User: How does this 69-residue minibinder sit on its target, a bacterial peptidase M15C domain-containing protein?

Target: MSAGATHPSLVASSDLALLAPKFREAVERAIADANARGFDAIVYEAYRSPELQAAYYARGRTVVPPEDTVTNAPTNLFSWHGYGLAVDVVSRNHGWDRPRAWFEGVAESFKREGCKWGGDWTKPDLPHFQWGPCRPSPSDLARQLVASGGTEAVWRVVNAV

Starting design: MSDRDEDEERRVRIRARRRGDKFAVEVTFPSPDGEEVTLPMTMTAEQLANFRRNVTSLNGLVRELFGDD

Folding the sequences together gives this model.
């Protein structure tokens, strides 16, 4: 089976090789720790793909006003997912259908690795985990650096720390 | 990671050259494998002054690029 080769579902792309190496190692350890502690955590998506845009649009057809703007995603570079510095984590058996407490349990493992959790934000994003030094959203300087040297330039800084 | 944890040994070097009303800036720092990395940026004079004040070590570079303290 080309398991996801032509259509890894919009939710199935979890290729950790697309994460900055230092962050990838933290994610791998956090996922292993969460599972050892009884949380069936898997990475749902690391790098955000164009297919997510289509899924967002489909939600707009279900509830018309909501498409008004995932406006802060004009490019992937307005999300740390576009830098390989964030992952979404879900339940292997239940997907997003887990209470906040389940995500809090997973977050304990990620925080031990120095990662930040979107659930701590004023506007929570429970599945979201990102590299610890990152502010909630990418900075203008981070985007400027990518414009000058690509995402590899960002990764060279991340890897050096 | 640098080969050491001391801030002096993880120093970031900033070289700048005027390009009209902006500066072409090279930011250089050590990598864990012992090689230096040089990254290009473009800044206004005000941005460069702030960057030089805030970025003297790799930790400062990370804060300036990715986060706020």

Model: All structures and outcomes here are computed, not measured. The binder's second helix places Phe66 among the target's Trp80, Trp131, Val154 and Val157, with binder Val62 and Leu65 alongside. Its third strand runs past target Gln144, Leu145 and Ser148, while its Phe29 and Pro32 cover target Ala160.

User: What does R11E+L39I+T42V do?

Model: Binder Arg11 has no lasting contact, Leu39 touches target Leu145 and Ala153, and Thr42 makes a backbone hydrogen bond to target Gln144. The modelled interface improves, making this the best design so far. Ile39 keeps both partners, while Val42 only grazes target Gln144 and Ser148. Isoleucine may suit the strand, but the contacts don't explain the gain.

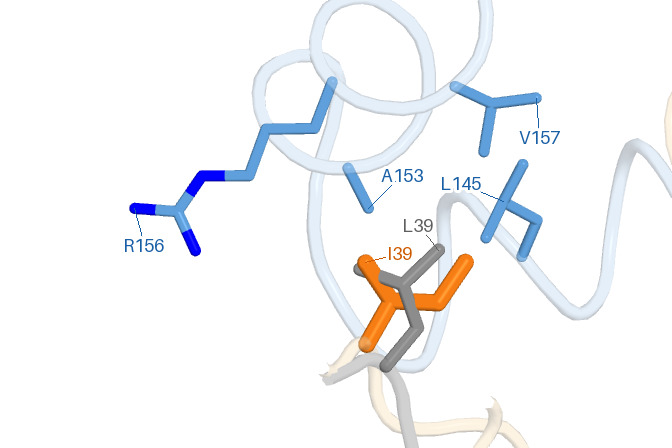
L39I beside Leu145 and Ala153, with the old side chain gray, the new one orange and target residues blue. Each close-up shows one of several predicted models, with close polar atoms joined by dashes; a bond that most other predictions lack is treated as absent in the text.

User: Building on that, what about P32W+V37Y+F66D?

Model: Pro32 meets target Asn159 and Ala160, Val37 meets target Arg156, and Phe66 fills the tryptophan-lined pocket. The variant ranks far worse, with no reliable placement. Burying charged aspartate among hydrophobic groups is probably costly, though the other swaps may contribute.

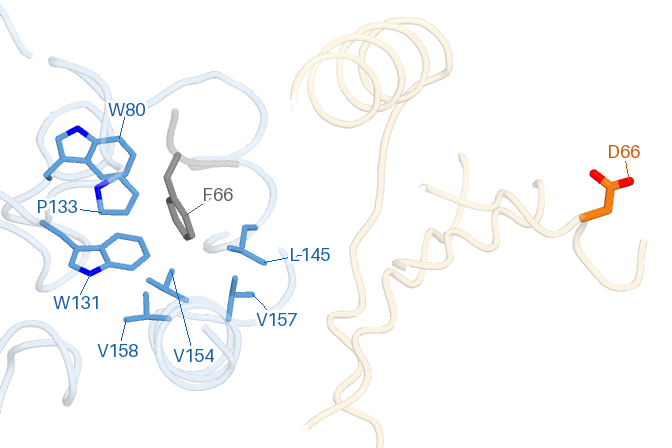
F66D overlaid on the earlier pose, near target Trp80 and Trp131.

User: And V42S+V62Y+F66I?

Model: Val42 skims target Gln144 and Ser148, Val62 touches target Trp131, Pro133 and Val161, and Phe66 occupies the pocket. The predicted effect is strongly negative, and the pose becomes uncertain. Isoleucine may underfill the pocket, or tyrosine may crowd its edge.

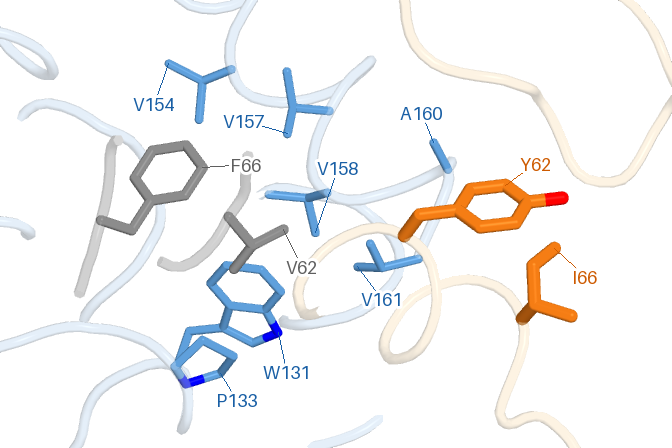
F66I and V62Y on the earlier pose, with target Trp131, Pro133 and Val157.

User: How does K22L+M43Q+F66S fare?

Model: Binder Lys22 has no regular partner, Met43 touches target Leu141, and Phe66 lies against the target's tryptophans. This underperforms badly in silico. No dependable pose emerges, plausibly because small, polar serine leaves the pocket empty.

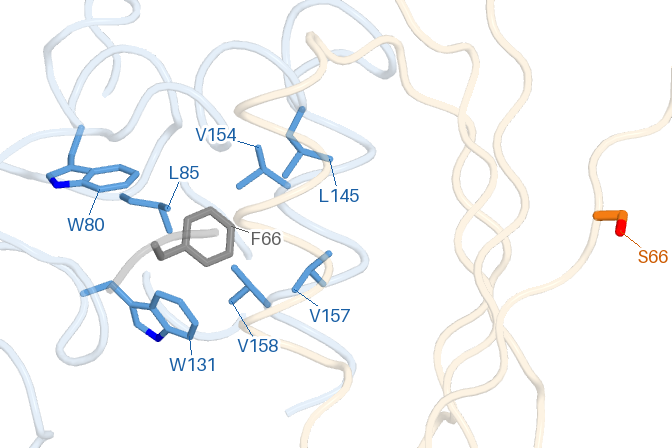
F66S superimposed on the earlier pose, among target Trp80, Leu85 and Trp131.

User: What happens with K22F+V42T+L58Y?

Model: Binder Lys22 is free of the target, Val42 brushes it, and Leu58 rests on target Ala160. The ranking is much worse, and the binder cannot be placed reliably. Since the starting design accommodates Thr42, suspicion falls more on the new rings, especially Tyr58 at the interface.

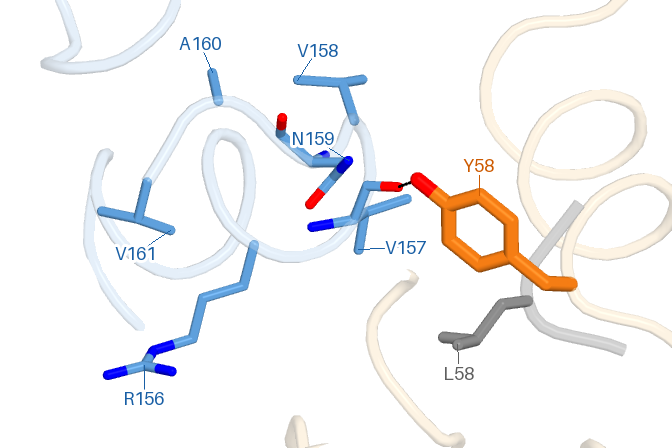
L58Y near target Val157, Ala160 and Val161.

User: What about K22I+P40V+V62L?

Model: Binder Lys22 lacks a partner, Pro40 lies on target Ser148 and Gly149, and Val62 borders the pocket. The modelled interface deteriorates sharply. Val40 makes a backbone hydrogen bond to target Ser148, but Leu62 loses target Trp131 and Pro133, keeping only Val161. Valine's compact shape may fit that rim better.

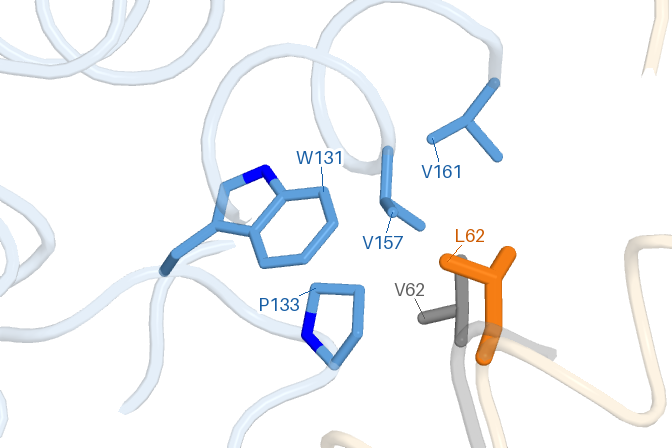
V62L beside target Trp131, Pro133 and Val161.

User: And P32L+V42Y+E64L?

Model: Pro32 covers target Asn159 and Ala160, Val42 grazes target Gln144 and Ser148, and Glu64 touches target Leu141. The predicted effect is negative. Leu32 keeps only Ala160, Tyr42 makes a backbone hydrogen bond to Ser148, and Leu64 retains Leu141, which binder Met43 loses. Removing proline may loosen the loop.

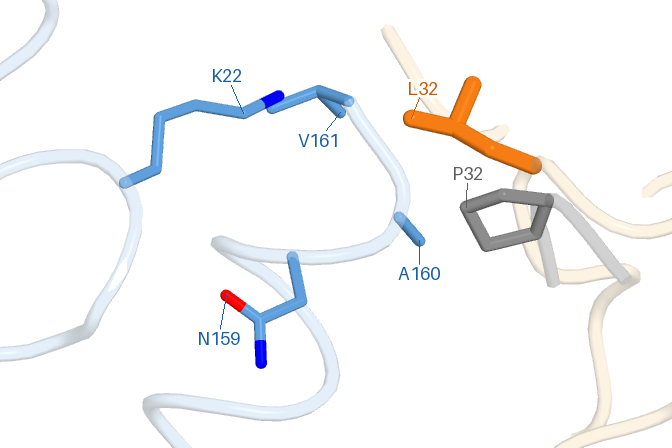
P32L near target Asn159 and Ala160.

User: How does P40S+V62M+D68L compare?

Model: Pro40 meets target Ser148 and Gly149, Val62 lines the rim, and Asp68 lightly contacts target Arg135 and Pro136. It ranks worse. Met62 keeps valine's partners and Leu68 gains target Pro133, but Ser40 makes only glancing contact. Losing proline's packing, or the negative charge near Arg135, could outweigh that gain.

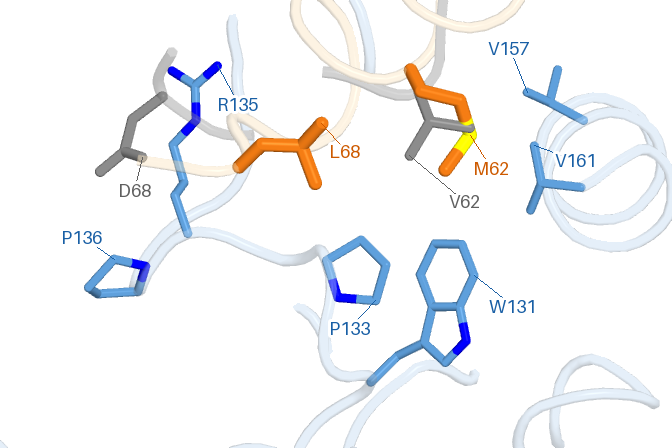
V62M and D68L with target Trp131, Pro133 and Arg135.

User: What does S31D+M41V+M43L do?

Model: Ser31 has no lasting contact, Met41 touches target Leu141 and Leu145, and Met43 also touches Leu141. The variant outperforms in silico and becomes the best design so far. Val41 rests on target Gln144 and Leu145, and binder Val42 gains a backbone hydrogen bond to Gln144. Asp31 and Leu43 only brush the target. Strand-favoring valine may seat the strand better, although no swap is isolated.

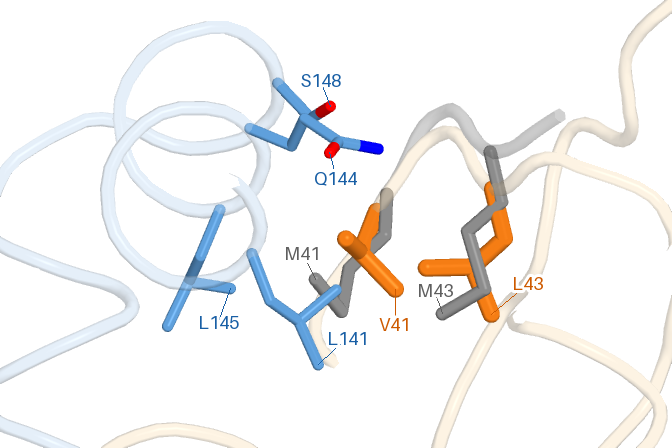
M41V and M43L beside target Leu141, Gln144 and Leu145.

User: From there, what about D3A+R4L+F29Y?

Model: Binder Asp3 and Arg4 lack steady partners, while Phe29 covers target Arg156, Val157 and Ala160. The predicted effect is heavily negative. Tyr29 loses Arg156, and the third strand sheds contacts with target Gln144, Gly149 and Ala153. The added hydroxyl may disturb a snug fit.

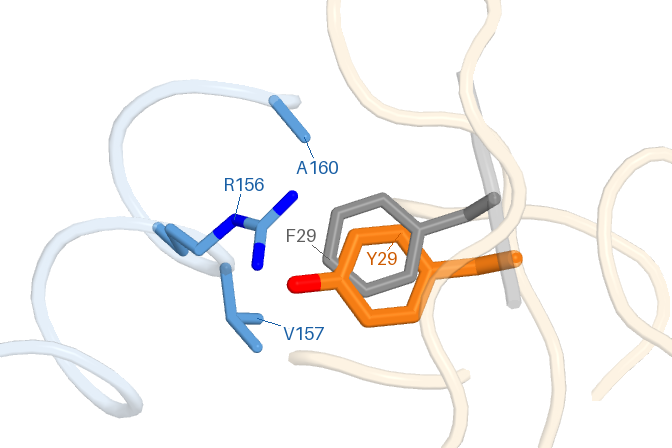
F29Y against target Arg156, Val157 and Ala160.

User: And F29Y+N50D+N59S?

Model: Phe29 covers that same patch, Asn50 has no regular contact, and Asn59 grazes target Val161. This ranks far worse. Tyr29 hydrogen-bonds to the backbone of target Val157, and binder Asp31 forms a salt bridge with target Arg156, yet the same strand contacts disappear. The repetition suggests that tyrosine is responsible.

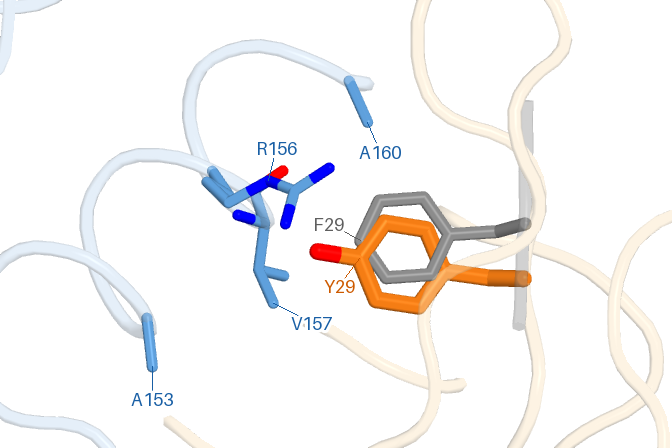
F29Y with target Ala153, Arg156 and Val157.

User: What happens with F29W+L58K+F66Y?

Model: Phe29 and Leu58 share target Ala160, and Phe66 fills the pocket. The modelled interface deteriorates greatly. In a shifted pose, Trp29 loses Ala160, Lys58 hydrogen-bonds to target Val157 and Asn159, and Tyr66 leaves the tryptophans for target Pro133, Cys134 and Arg135. Extra bulk and polarity probably suit these hydrophobic sites poorly.

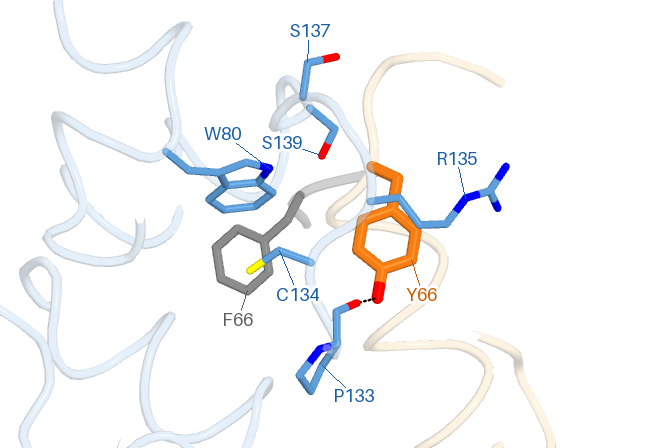
F66Y near target Pro133, Cys134 and Arg135, with the old binder overlaid on the new pose.

User: How about R4L+V41L+S57T?

Model: Of these binder residues, only Val41 has steady partners, target Gln144 and Leu145. The ranking is essentially unchanged, so the swaps aren't kept. Leu41 holds both partners, with contacts gained and lost elsewhere, suggesting room for a slightly larger hydrophobic side chain.

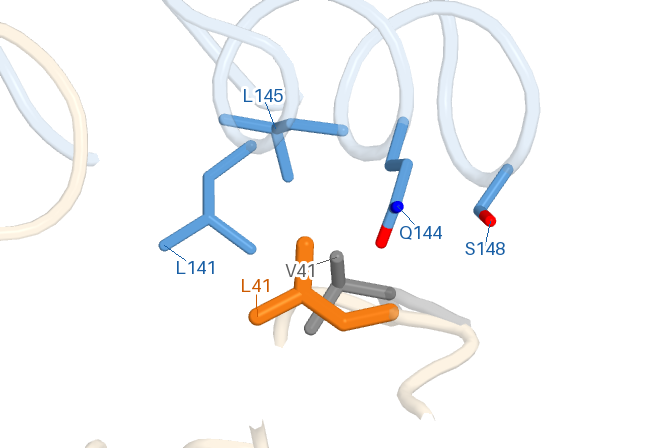
V41L beside target Gln144 and Leu145.

User: And V42H+Q47L+G67Y?

Model: Val42 makes backbone hydrogen bonds to target Gln144 and Ser148, binder Gln47 also bonds to Gln144, and Gly67 skims target Pro133 and Arg135. The variant underperforms severely in silico. His42 bonds to Ser148, but both Gln144 bonds vanish. Tyr67 leans on Pro133, while binder Val62 loses target Trp131 and Pro133. Either disruption could matter.

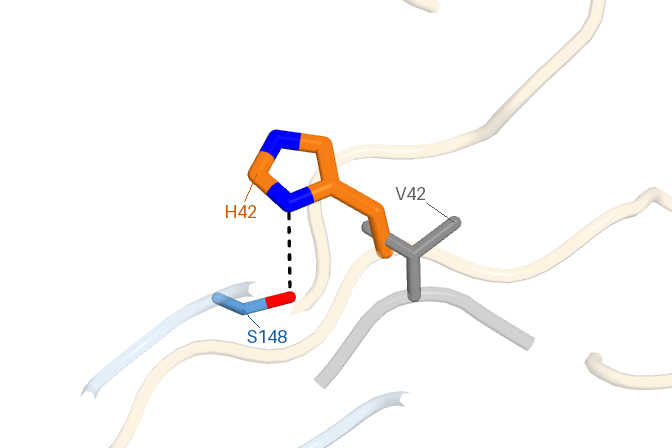
V42H next to target Ser148.

User: What does V41I+F51M+L65A do?

Model: Val41 touches target Gln144 and Leu145, Phe51 meets target Leu141, and Leu65 spans target Leu141, Leu145 and Val157. It ranks much worse. Ile41 and Met51 keep their partners, but Ala65 no longer reaches Leu145 or Val157, and the hydrogen bonds to Gln144 go. Alanine likely leaves a gap in the hydrophobic packing.

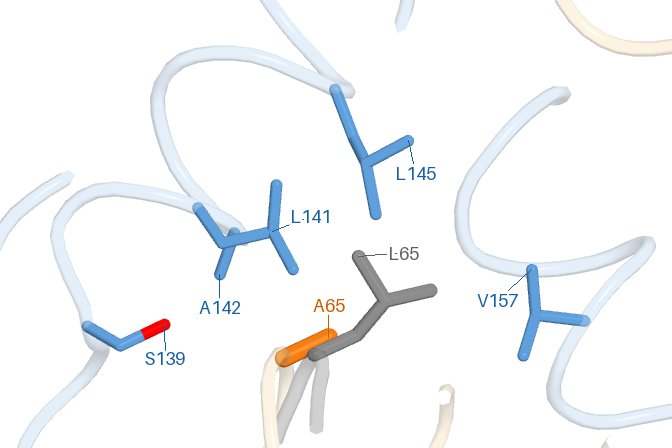
L65A with target Leu141, Leu145 and Val157.

User: How does P40E+F66V+G67W fare?

Model: Pro40 rests on target Gly149, Phe66 sits in the pocket, and Gly67 brushes target Pro133 and Arg135. A large negative effect is predicted, with no trustworthy pose. Valine is probably too short to replace the ring, though the accompanying swaps may also hurt.

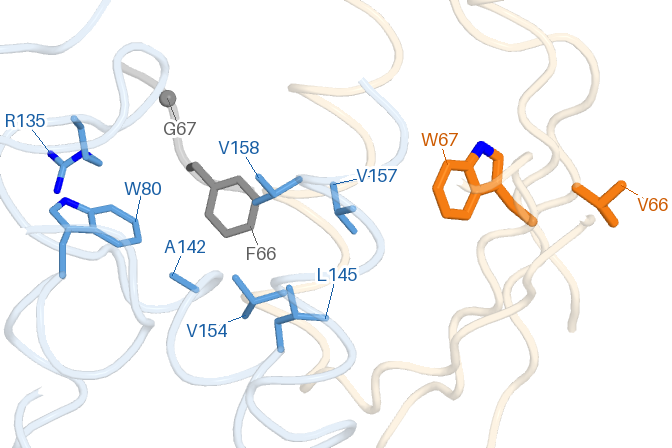
F66V and G67W laid over the earlier pose, near target Trp80, Arg135 and Val154.

User: Which design is best overall?

Model: The one carrying R11E+L39I+T42V and S31D+M41V+M43L. It ranks far better than the start, and its interface is confidently predicted.

Final design: MSDRDEDEEREVRIRARRRGDKFAVEVTFPDPDGEEVTIPVVLTAEQLANFRRNVTSLNGLVRELFGDD

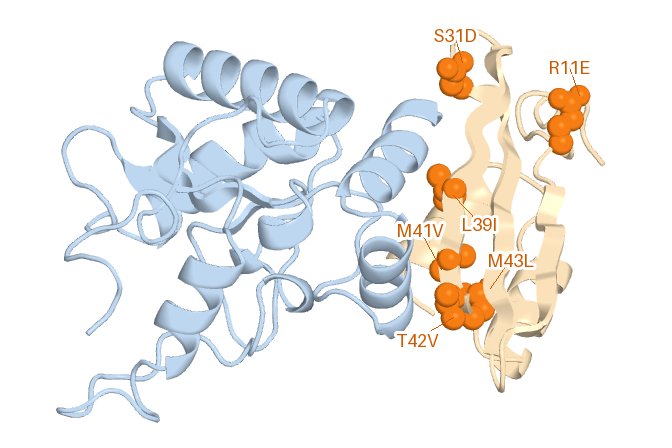
The final complex, with the target pale blue, the binder pale orange and side chains that differ from the start as orange spheres.

User: What does this target want from a binder?

Model: The predictions favor a closely fitted hydrophobic center. On the binder, that means phenylalanine at 66 for the tryptophan-lined pocket, compact valine at 62 on its rim, leucine at 65 reaching target Leu145 and Val157, and Phe29 and Leu58 over target Ala160. Alongside, they favor a strand carrying Ile39, Pro40, valine or leucine at 41, and Val42, with hydrogen bonds to target Gln144 and Ser148, supported by binder Gln47.

They disfavor charged, polar or smaller replacements for Phe66, tyrosine at 29, and shortening Leu65, and new hydrogen bonds need not make up for lost packing. Because the swaps come in groups, these preferences are inferences, firmest at binder positions 66 and 29, where the pattern repeats.